The starting design is a 69-residue helical minibinder, set against a rhodanese domain-containing protein from Butyrivibrio with its first two helices facing the target.

Target sequence: MLRFELINSKEMDKYVGNKHAMIIDVRDKTEFNEMHITDAVNIPIEKLEAMYDKMPKDFIYVLYCNGGGTGILAAKELFDRGHITRALLGGINAYDGNYIESE

Starting design: MTREERKVRFFEKAFRFLASLGSDAASELLEDLLKEVEDFIREAKESPNGDPYLISRLERVRERVRELL

Structure prediction before any mutation:
Amino acid sequence: MLRFELINSKEMDKYVGNKHAMIIDVRDKTEFNEMHITDAVNIPIEKLEAMYDKMPKDFIYVLYCNGGGTGILAAKELFDRGHITRALLGGINAYDGNYIESE
Amino acid sequence: MTREERKVRFFEKAFRFLASLGSDAASELLEDLLKEVEDFIREAKESPNGDPYLISRLERVRERVRELL
Repeated sequence: MLRFELINSKEMDKYVGNKHAMIIDVRDKTEFNEMHITDAVNIPIEKLEAMYDKMPKDFIYVLYCNGGGTGILAAKELFDRGHITRALLGGINAYDGNYIESE
Repeated sequence: MTREERKVRFFEKAFRFLASLGSDAASELLEDLLKEVEDFIREAKESPNGDPYLISRLERVRERVRELL
């Protein structure tokens, strides 16, 4: 099992509803409220950066942003701290899976 | 699984994650979670199809979040 991996939409869908995974949307709250992946927690990247060293080790962290860059960087930062992480390739802009919600 | 049950499970998982952070950095996120849970409880109680067991679980999450704030 790779500890750091880029995943596609089909692989992302397997994490939705997974009790051992935490899906993190690192975009701002306005973007999250307009549209986000089901089961995601919104933690804007500035807040997430402040908690990299405090995050529990018992989750697989699955991160995404708009286009993929910020999500990949955050997933790598968590991976460097000993976590199992995934980043959605192409971000939510490229997501063509089955689990979209709006607030 | 119903939308209601999925949301309850999500709120329970989100609480477990945020509670484990154990810091002031998590308090704003816990406040956001509390607001979402309270809104969902209100909606579920207004629905003729609300499941009392799921509402009870939501109320437990609400109280646990309040205790941390």

On the binder's first helix, Phe17 sits among target Met22, Ile43, Met55, Pro56, Phe59 and Tyr61, flanked by binder Phe10 and Leu21. On the second, Glu28 and Asp32 form salt bridges with target Lys47 and Lys29. All structures and outcomes here are computed, and none has been confirmed by experiment. Each round edits the incumbent, the best binder so far, and is compared with it.

Problem: What would you expect Ala25 to Leu to do to binding strength?

Solution: Probably strengthen it, and this variant becomes the incumbent. Ala25, on the second helix, only grazes target Met51, whereas leucine rests against target Lys54. The longer side chain likely buries some of the lysine's nonpolar stem.

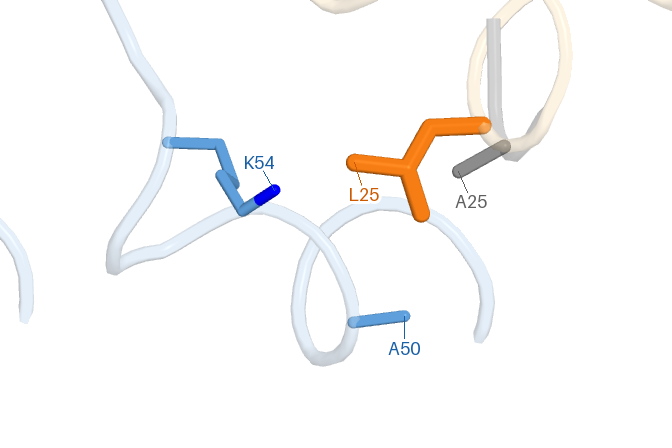
Ala25 to Leu, with the old side chain gray, the new one orange, and target Ala50 and Lys54 blue. In every panel, a dashed line is a polar contact in that particular model; some don't hold up in repeat predictions, and the text doesn't count them.

Problem: Is Leu21 to Ile with Glu28 to Ile predicted to be affinity-enhancing, affinity-reducing or neutral?

Solution: Neutral, so the incumbent stays. Ile21 keeps leucine's contacts with target Met51, Lys54 and Met55. Ile28 gives up the salt bridge to target Lys47, suggesting that this pairing is dispensable.

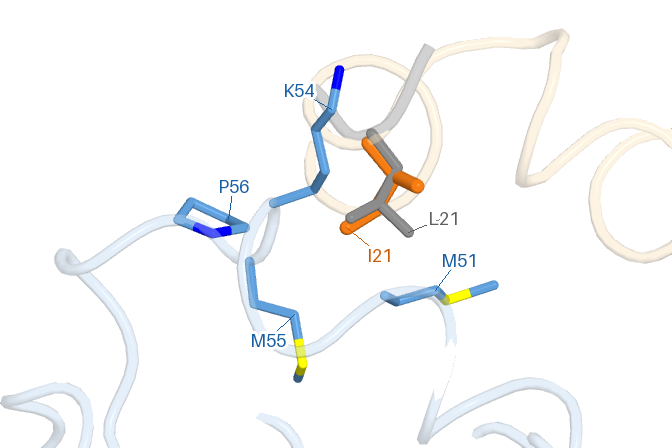
Leu21 to Ile beside target Met51, Lys54, Met55 and Pro56.

Problem: How does Phe40 to Gly alter recognition of the target?

Solution: Predicted recognition is about the same, and the edit is dropped. Neither residue at this second-helix position makes lasting contact with the target.

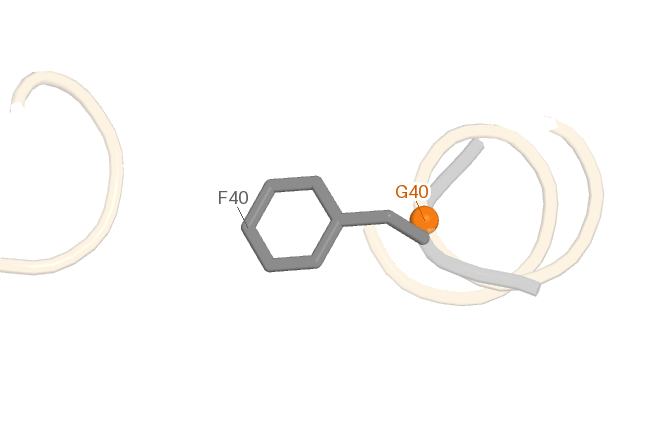
Phe40 to Gly, with no target residue near enough to draw.

Problem: Does Phe10 to Leu with Phe17 to Tyr weaken the interaction?

Solution: Yes, the predicted interaction is far weaker, and both edits are discarded. The original rings cover target Asp39 to Val41 and the hydrophobic patch around Met22, respectively. The variant cannot be placed reliably, so its contacts cannot tell us which edit is responsible.

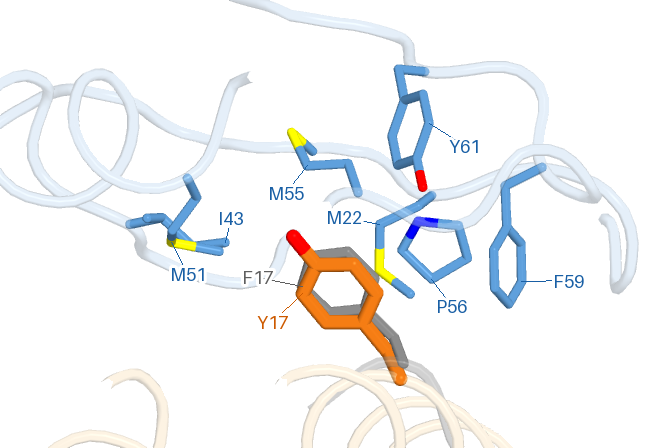
Phe17 to Tyr among target Met22, Ile43, Met55 and Phe59.

Problem: What, if anything, should Leu25 to Met do to binding?

Solution: Probably nothing, so leucine stays. Methionine keeps the contact with target Lys54 and adds Met51. Either medium-sized nonpolar chain seems sufficient here.

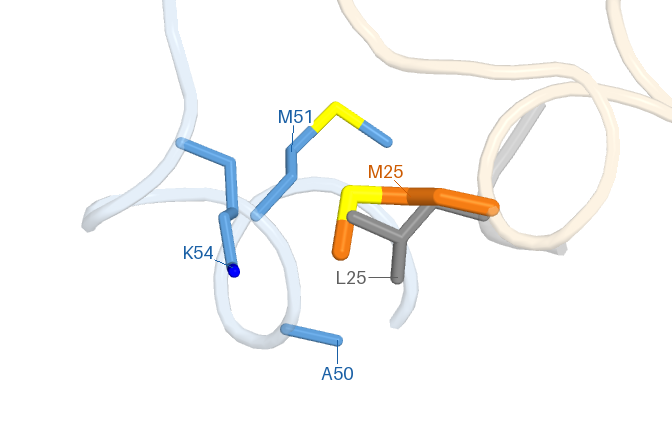
Leu25 to Met near target Ala50, Met51 and Lys54.

Problem: How would you classify Leu25 to Phe, Leu29 to Trp and Asp32 to Asn together?

Solution: Strongly affinity-reducing in the prediction, and none is kept. Phe25 adds target Met51, Trp29 trades target Ile43 for Met51, and uncharged Asn32 loses the bridge to target Lys29. Binder Phe10, Leu21 and Glu28 also lose contacts. Crowding on the second helix, the missing charge, or both could be responsible.

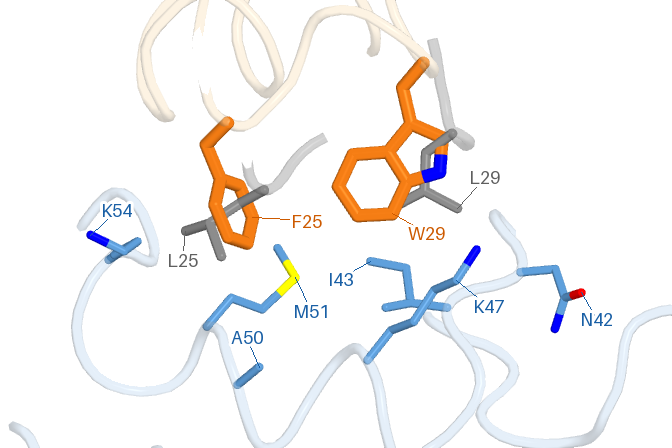
Leu29 to Trp and Leu25 to Phe near target Ile43, Met51 and Lys54.

Problem: How is recognition affected by Glu46 to Ala, Asp51 to Asn and Val65 to Leu?

Solution: Modelled recognition is essentially unchanged, and the incumbent stands. These positions, in the second helix, a loop and the third helix, have no sustained target contact before or after. Binder Leu25 picks up target Met51 without evident benefit.

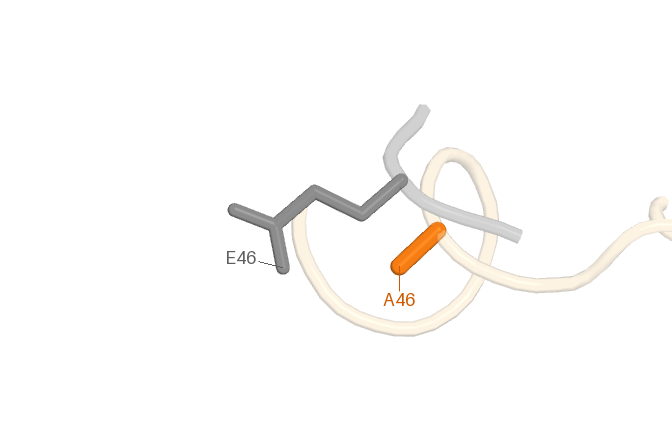
Glu46 to Ala, with no target residue within drawing range.

Problem: Does Phe17 to His weaken the interaction?

Solution: Yes, severely in the prediction, so phenylalanine stays. No dependable binding arrangement emerges. Histidine's smaller, polar ring probably suits the greasy surroundings of target Met22, Ile43 and Met55 poorly.

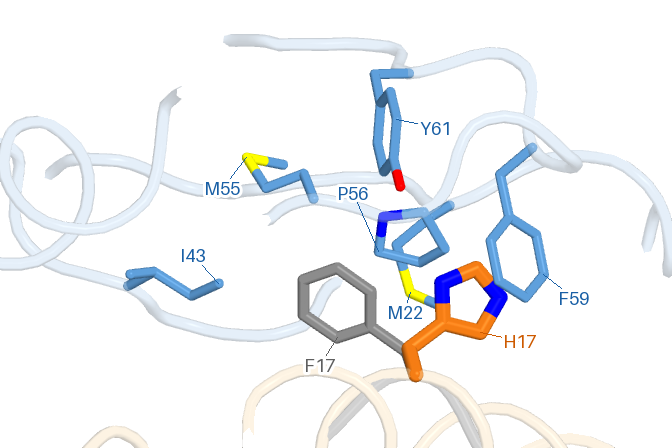
Phe17 to His, overlaid on the earlier design's pose, among target Met22, Ile43, Met55 and Phe59.

Problem: What would you expect from Phe17 to Tyr with Leu29 to Ser?

Solution: Probably much weaker binding, and the pair is set aside. Both edits put a hydroxyl where a nonpolar side chain meets target Ile43. The variant's position on the target is uncertain, and the two effects cannot be separated.

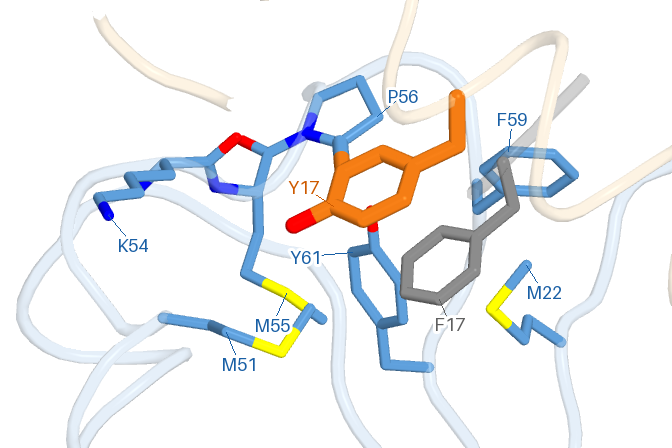
Phe17 to Tyr near target Met22, Met55, Pro56 and Tyr61.

Problem: Is Phe17 to Tyr alone affinity-enhancing, affinity-reducing or neutral?

Solution: It is predicted to be sharply affinity-reducing and is not kept. Tyrosine touches the same target residues as phenylalanine, while binder Leu21 loses target Lys54. The likely cost is burying a hydroxyl in a nonpolar pocket. This edit could by itself account for both earlier losses that include it.

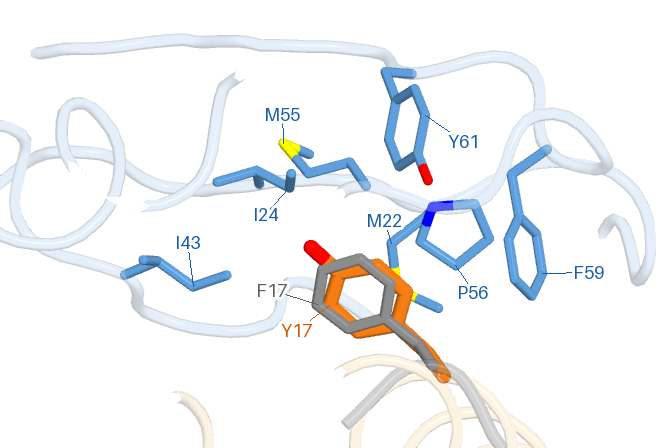
Phe17 to Tyr surrounded by target Met22, Ile24, Ile43 and Phe59.

Problem: How does Leu29 to Ala with Tyr53 to Asp alter recognition?

Solution: Predicted recognition improves, and both edits enter the incumbent. Leu29 lies against target Ile43, while alanine merely brushes target Asn42. Position 53, on the third helix, has no stable target contact either way. The contacts do not explain the gain, and neither edit can be credited separately.

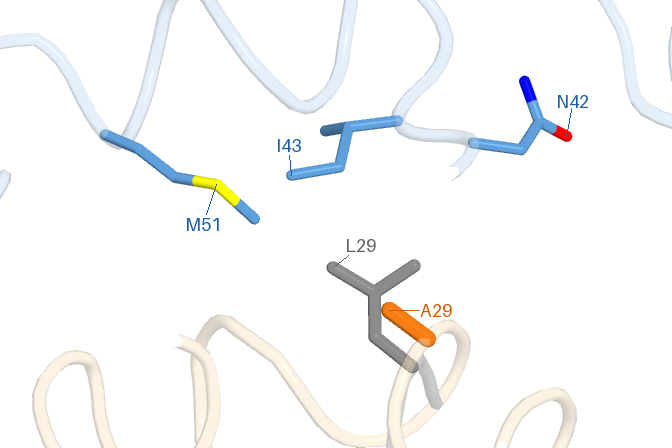
Leu29 to Ala near target Asn42, Ile43 and Met51.

Problem: Does Arg6 to Tyr with Asp32 to Lys weaken the interaction?

Solution: Yes, greatly in the model, and the incumbent stays. On the first helix, Tyr6 exchanges a salt bridge with target Asp39 for contacts with target Val16, Gly17 and Tyr99, including a hydrogen bond to the last. Lys32 puts a positive charge beside target Lys29, plausibly turning attraction into repulsion. Binder Lys7 also loses its bridge to target Glu101.

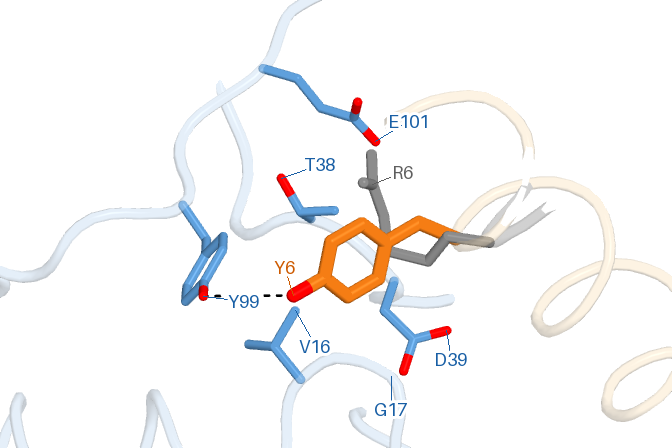
Arg6 to Tyr near target Val16, Gly17, Asp39 and Tyr99.

Problem: What should Phe10 to Leu with Leu18 to Thr do to binding strength?

Solution: Probably weaken it greatly, so neither is carried forward. Leu10 retains target Asp39 but loses Ala40 and Val41, and Thr18 loses leucine's light touch on target Val41 and Ile43. The salt bridges from binder Lys7 and Asp32 disappear too. Together, the smaller first-helix side chains may leave this strand poorly covered.

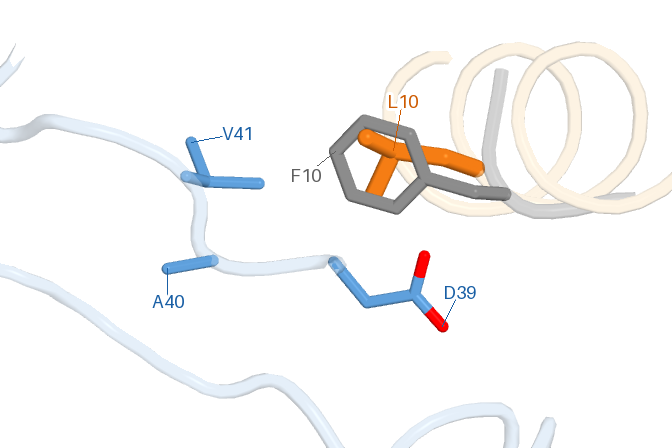
Phe10 to Leu beside target Asp39, Ala40 and Val41.

Problem: How would you classify Lys13 to Ala, Ser20 to Ala and Glu36 to Arg together?

Solution: Affinity-enhancing in the prediction, giving a new incumbent. On the first helix, Ala13 gives up lysine's hydrogen bonds to the backbone of target Asn18 and Ala21, while Ala20 sits more snugly on target Pro56. On the second, Arg36 replaces a like-charge encounter with target Glu103 by a salt bridge, leans on target Phe32 and hydrogen-bonds to the backbone of target Ala40. Binder Phe17 also reaches target Ile24. The charge reversal is an appealing explanation, but it is not tested alone.

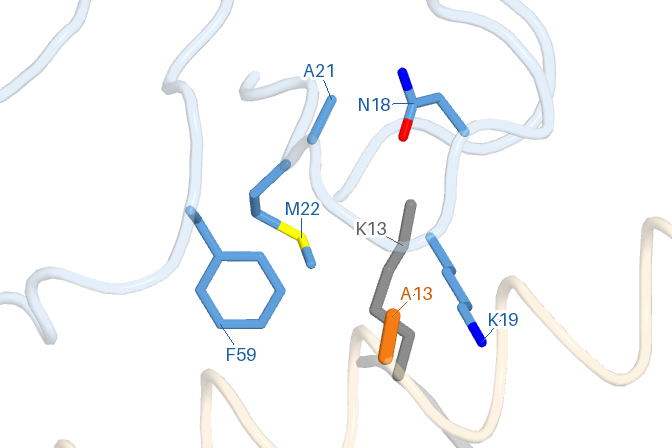
Lys13 to Ala near target Asn18, Lys19, Ala21, Met22 and Phe59.

Problem: How does Ala13 to Tyr with Ala20 to Val alter recognition?

Solution: Computed recognition hardly changes, so both alanines stay. Where Ala13 barely reaches the target, tyrosine spreads over its Gly17 to Lys19, Met22 and Phe59. Val20 keeps target Pro56, while binder Phe17 loses target Ile24. More contact here brings no net gain.

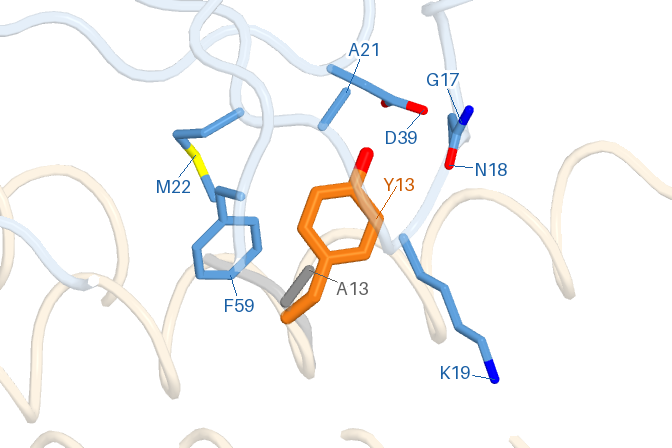
Ala13 to Tyr beside target Gly17, Asn18, Lys19, Met22 and Phe59.

Problem: Do Arg16 to Trp, Phe17 to Tyr and Glu28 to Pro together weaken the interaction?

Solution: Yes, the predicted loss is large, and all are discarded. No trustworthy placement emerges. Arg16 normally hydrogen-bonds to the backbone of target Lys19 and rests on target Phe59, and proline may distort the second helix. Tyr17 is already damaging alone, so the other edits remain hard to judge.

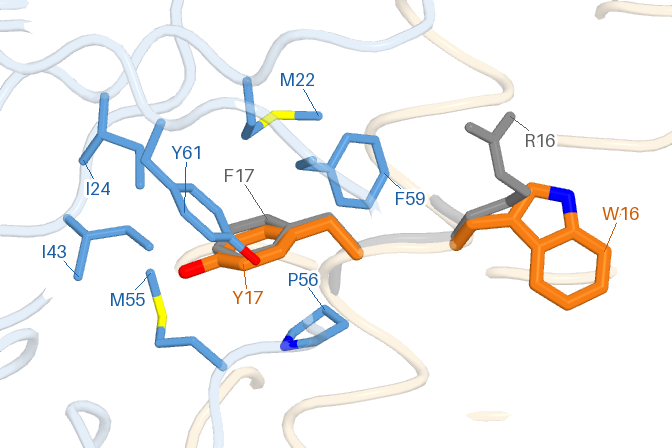
Phe17 to Tyr and Arg16 to Trp, overlaid on the earlier design's pose, near target Met22, Ile43 and Phe59.

Problem: What would you expect Arg6 to Tyr alone to do to binding?

Solution: Probably nothing, and arginine stays. Tyrosine keeps contact with target Gly17 but gives up salt bridges to target Asp39 and Glu101. This tolerance points toward Asp32 to Lys as the cause of the earlier paired loss, although the incumbent has changed since then.

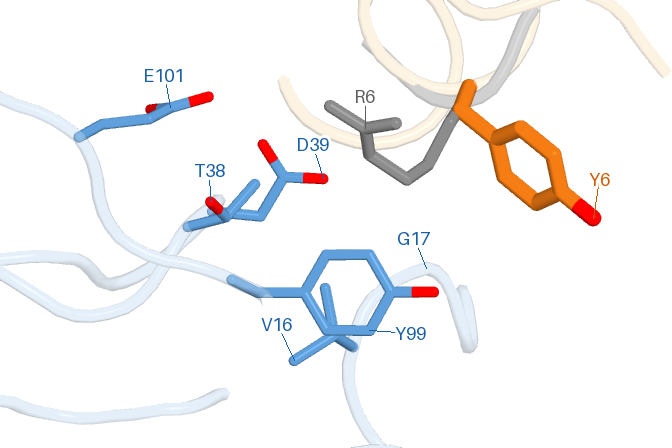
Arg6 to Tyr near target Gly17, Asp39, Tyr99 and Glu101.

Problem: How would you classify Ala13 to Phe, Leu21 to Arg and Leu25 to Trp together?

Solution: Heavily affinity-reducing in the model, so the incumbent holds. The two leucines normally share target Met51 and Lys54, and the variant cannot be positioned with confidence. A positive charge beside that lysine, or tryptophan's bulk, may be at fault. Phe13 seems less suspect, since tyrosine is accommodated there.

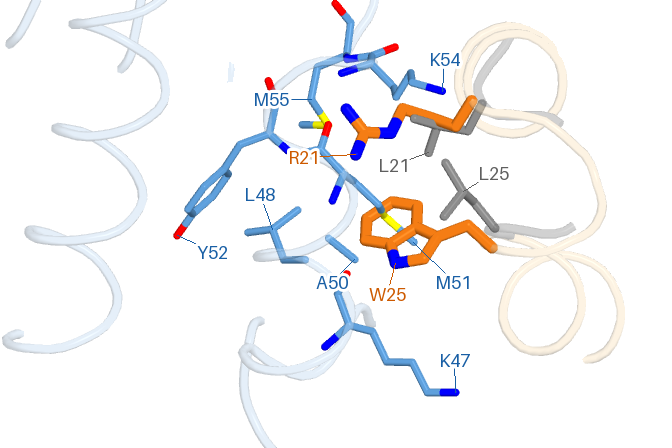
Leu21 to Arg and Leu25 to Trp, overlaid on the earlier design's pose, near target Met51, Lys54 and Met55.

Problem: How does Phe17 to Met alter recognition?

Solution: Predicted recognition is about the same, and phenylalanine stays. Methionine keeps target Met22, Pro56 and Phe59 and adds Val41, while losing Ile24, Ile43, Met55 and Tyr61. Considering histidine and tyrosine too, the pocket appears to need nonpolar character more than an aromatic ring.

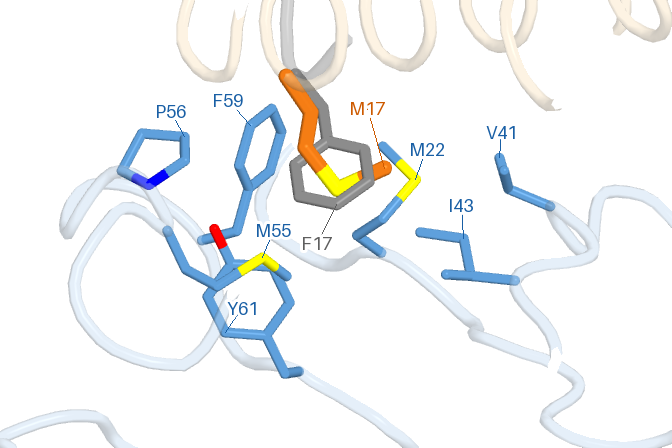
Phe17 to Met among target Met22, Val41, Pro56 and Phe59.

The best design overall carries Lys13 to Ala, Ser20 to Ala, Ala25 to Leu, Leu29 to Ala, Glu36 to Arg and Tyr53 to Asp. It is predicted to bind far better than the start, with a confidently modelled interface.

Final design: MTREERKVRFFEAAFRFLAALGSDLASEALEDLLKRVEDFIREAKESPNGDPDLISRLERVRERVRELL

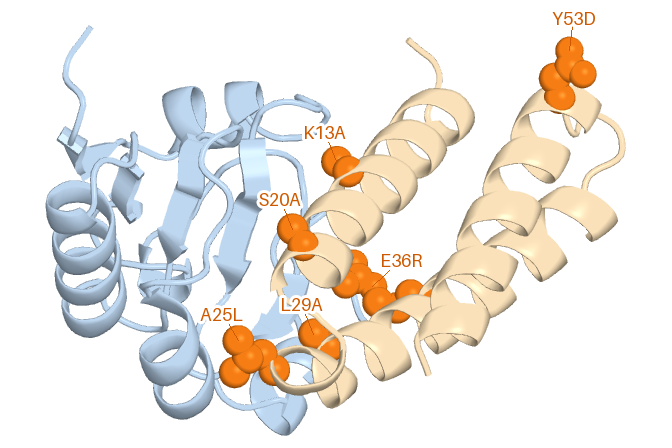
The final complex, with the target pale blue, the binder pale orange and side chains that differ from the start as orange spheres.

The predictions favor a hydrophobic centre: Phe or Met at binder position 17, in the pocket around target Met22, Pro56 and Phe59. Beside it they favor Leu or Ile at 21 and Leu or Met at 25, against target Met51 and Lys54. On evidence from combined edits only, they also favor Phe10 over target Asp39 to Val41, Asp32 facing target Lys29, Arg36 facing target Glu103, and alanine at 29. Binder positions 6, 13, 20 and 28 appear more forgiving. Above all, the predictions argue against polar groups at 17. More tentatively, they discourage removing the negative charge at 32, placing a positive one at 21, and crowding 25 and 29 with large rings.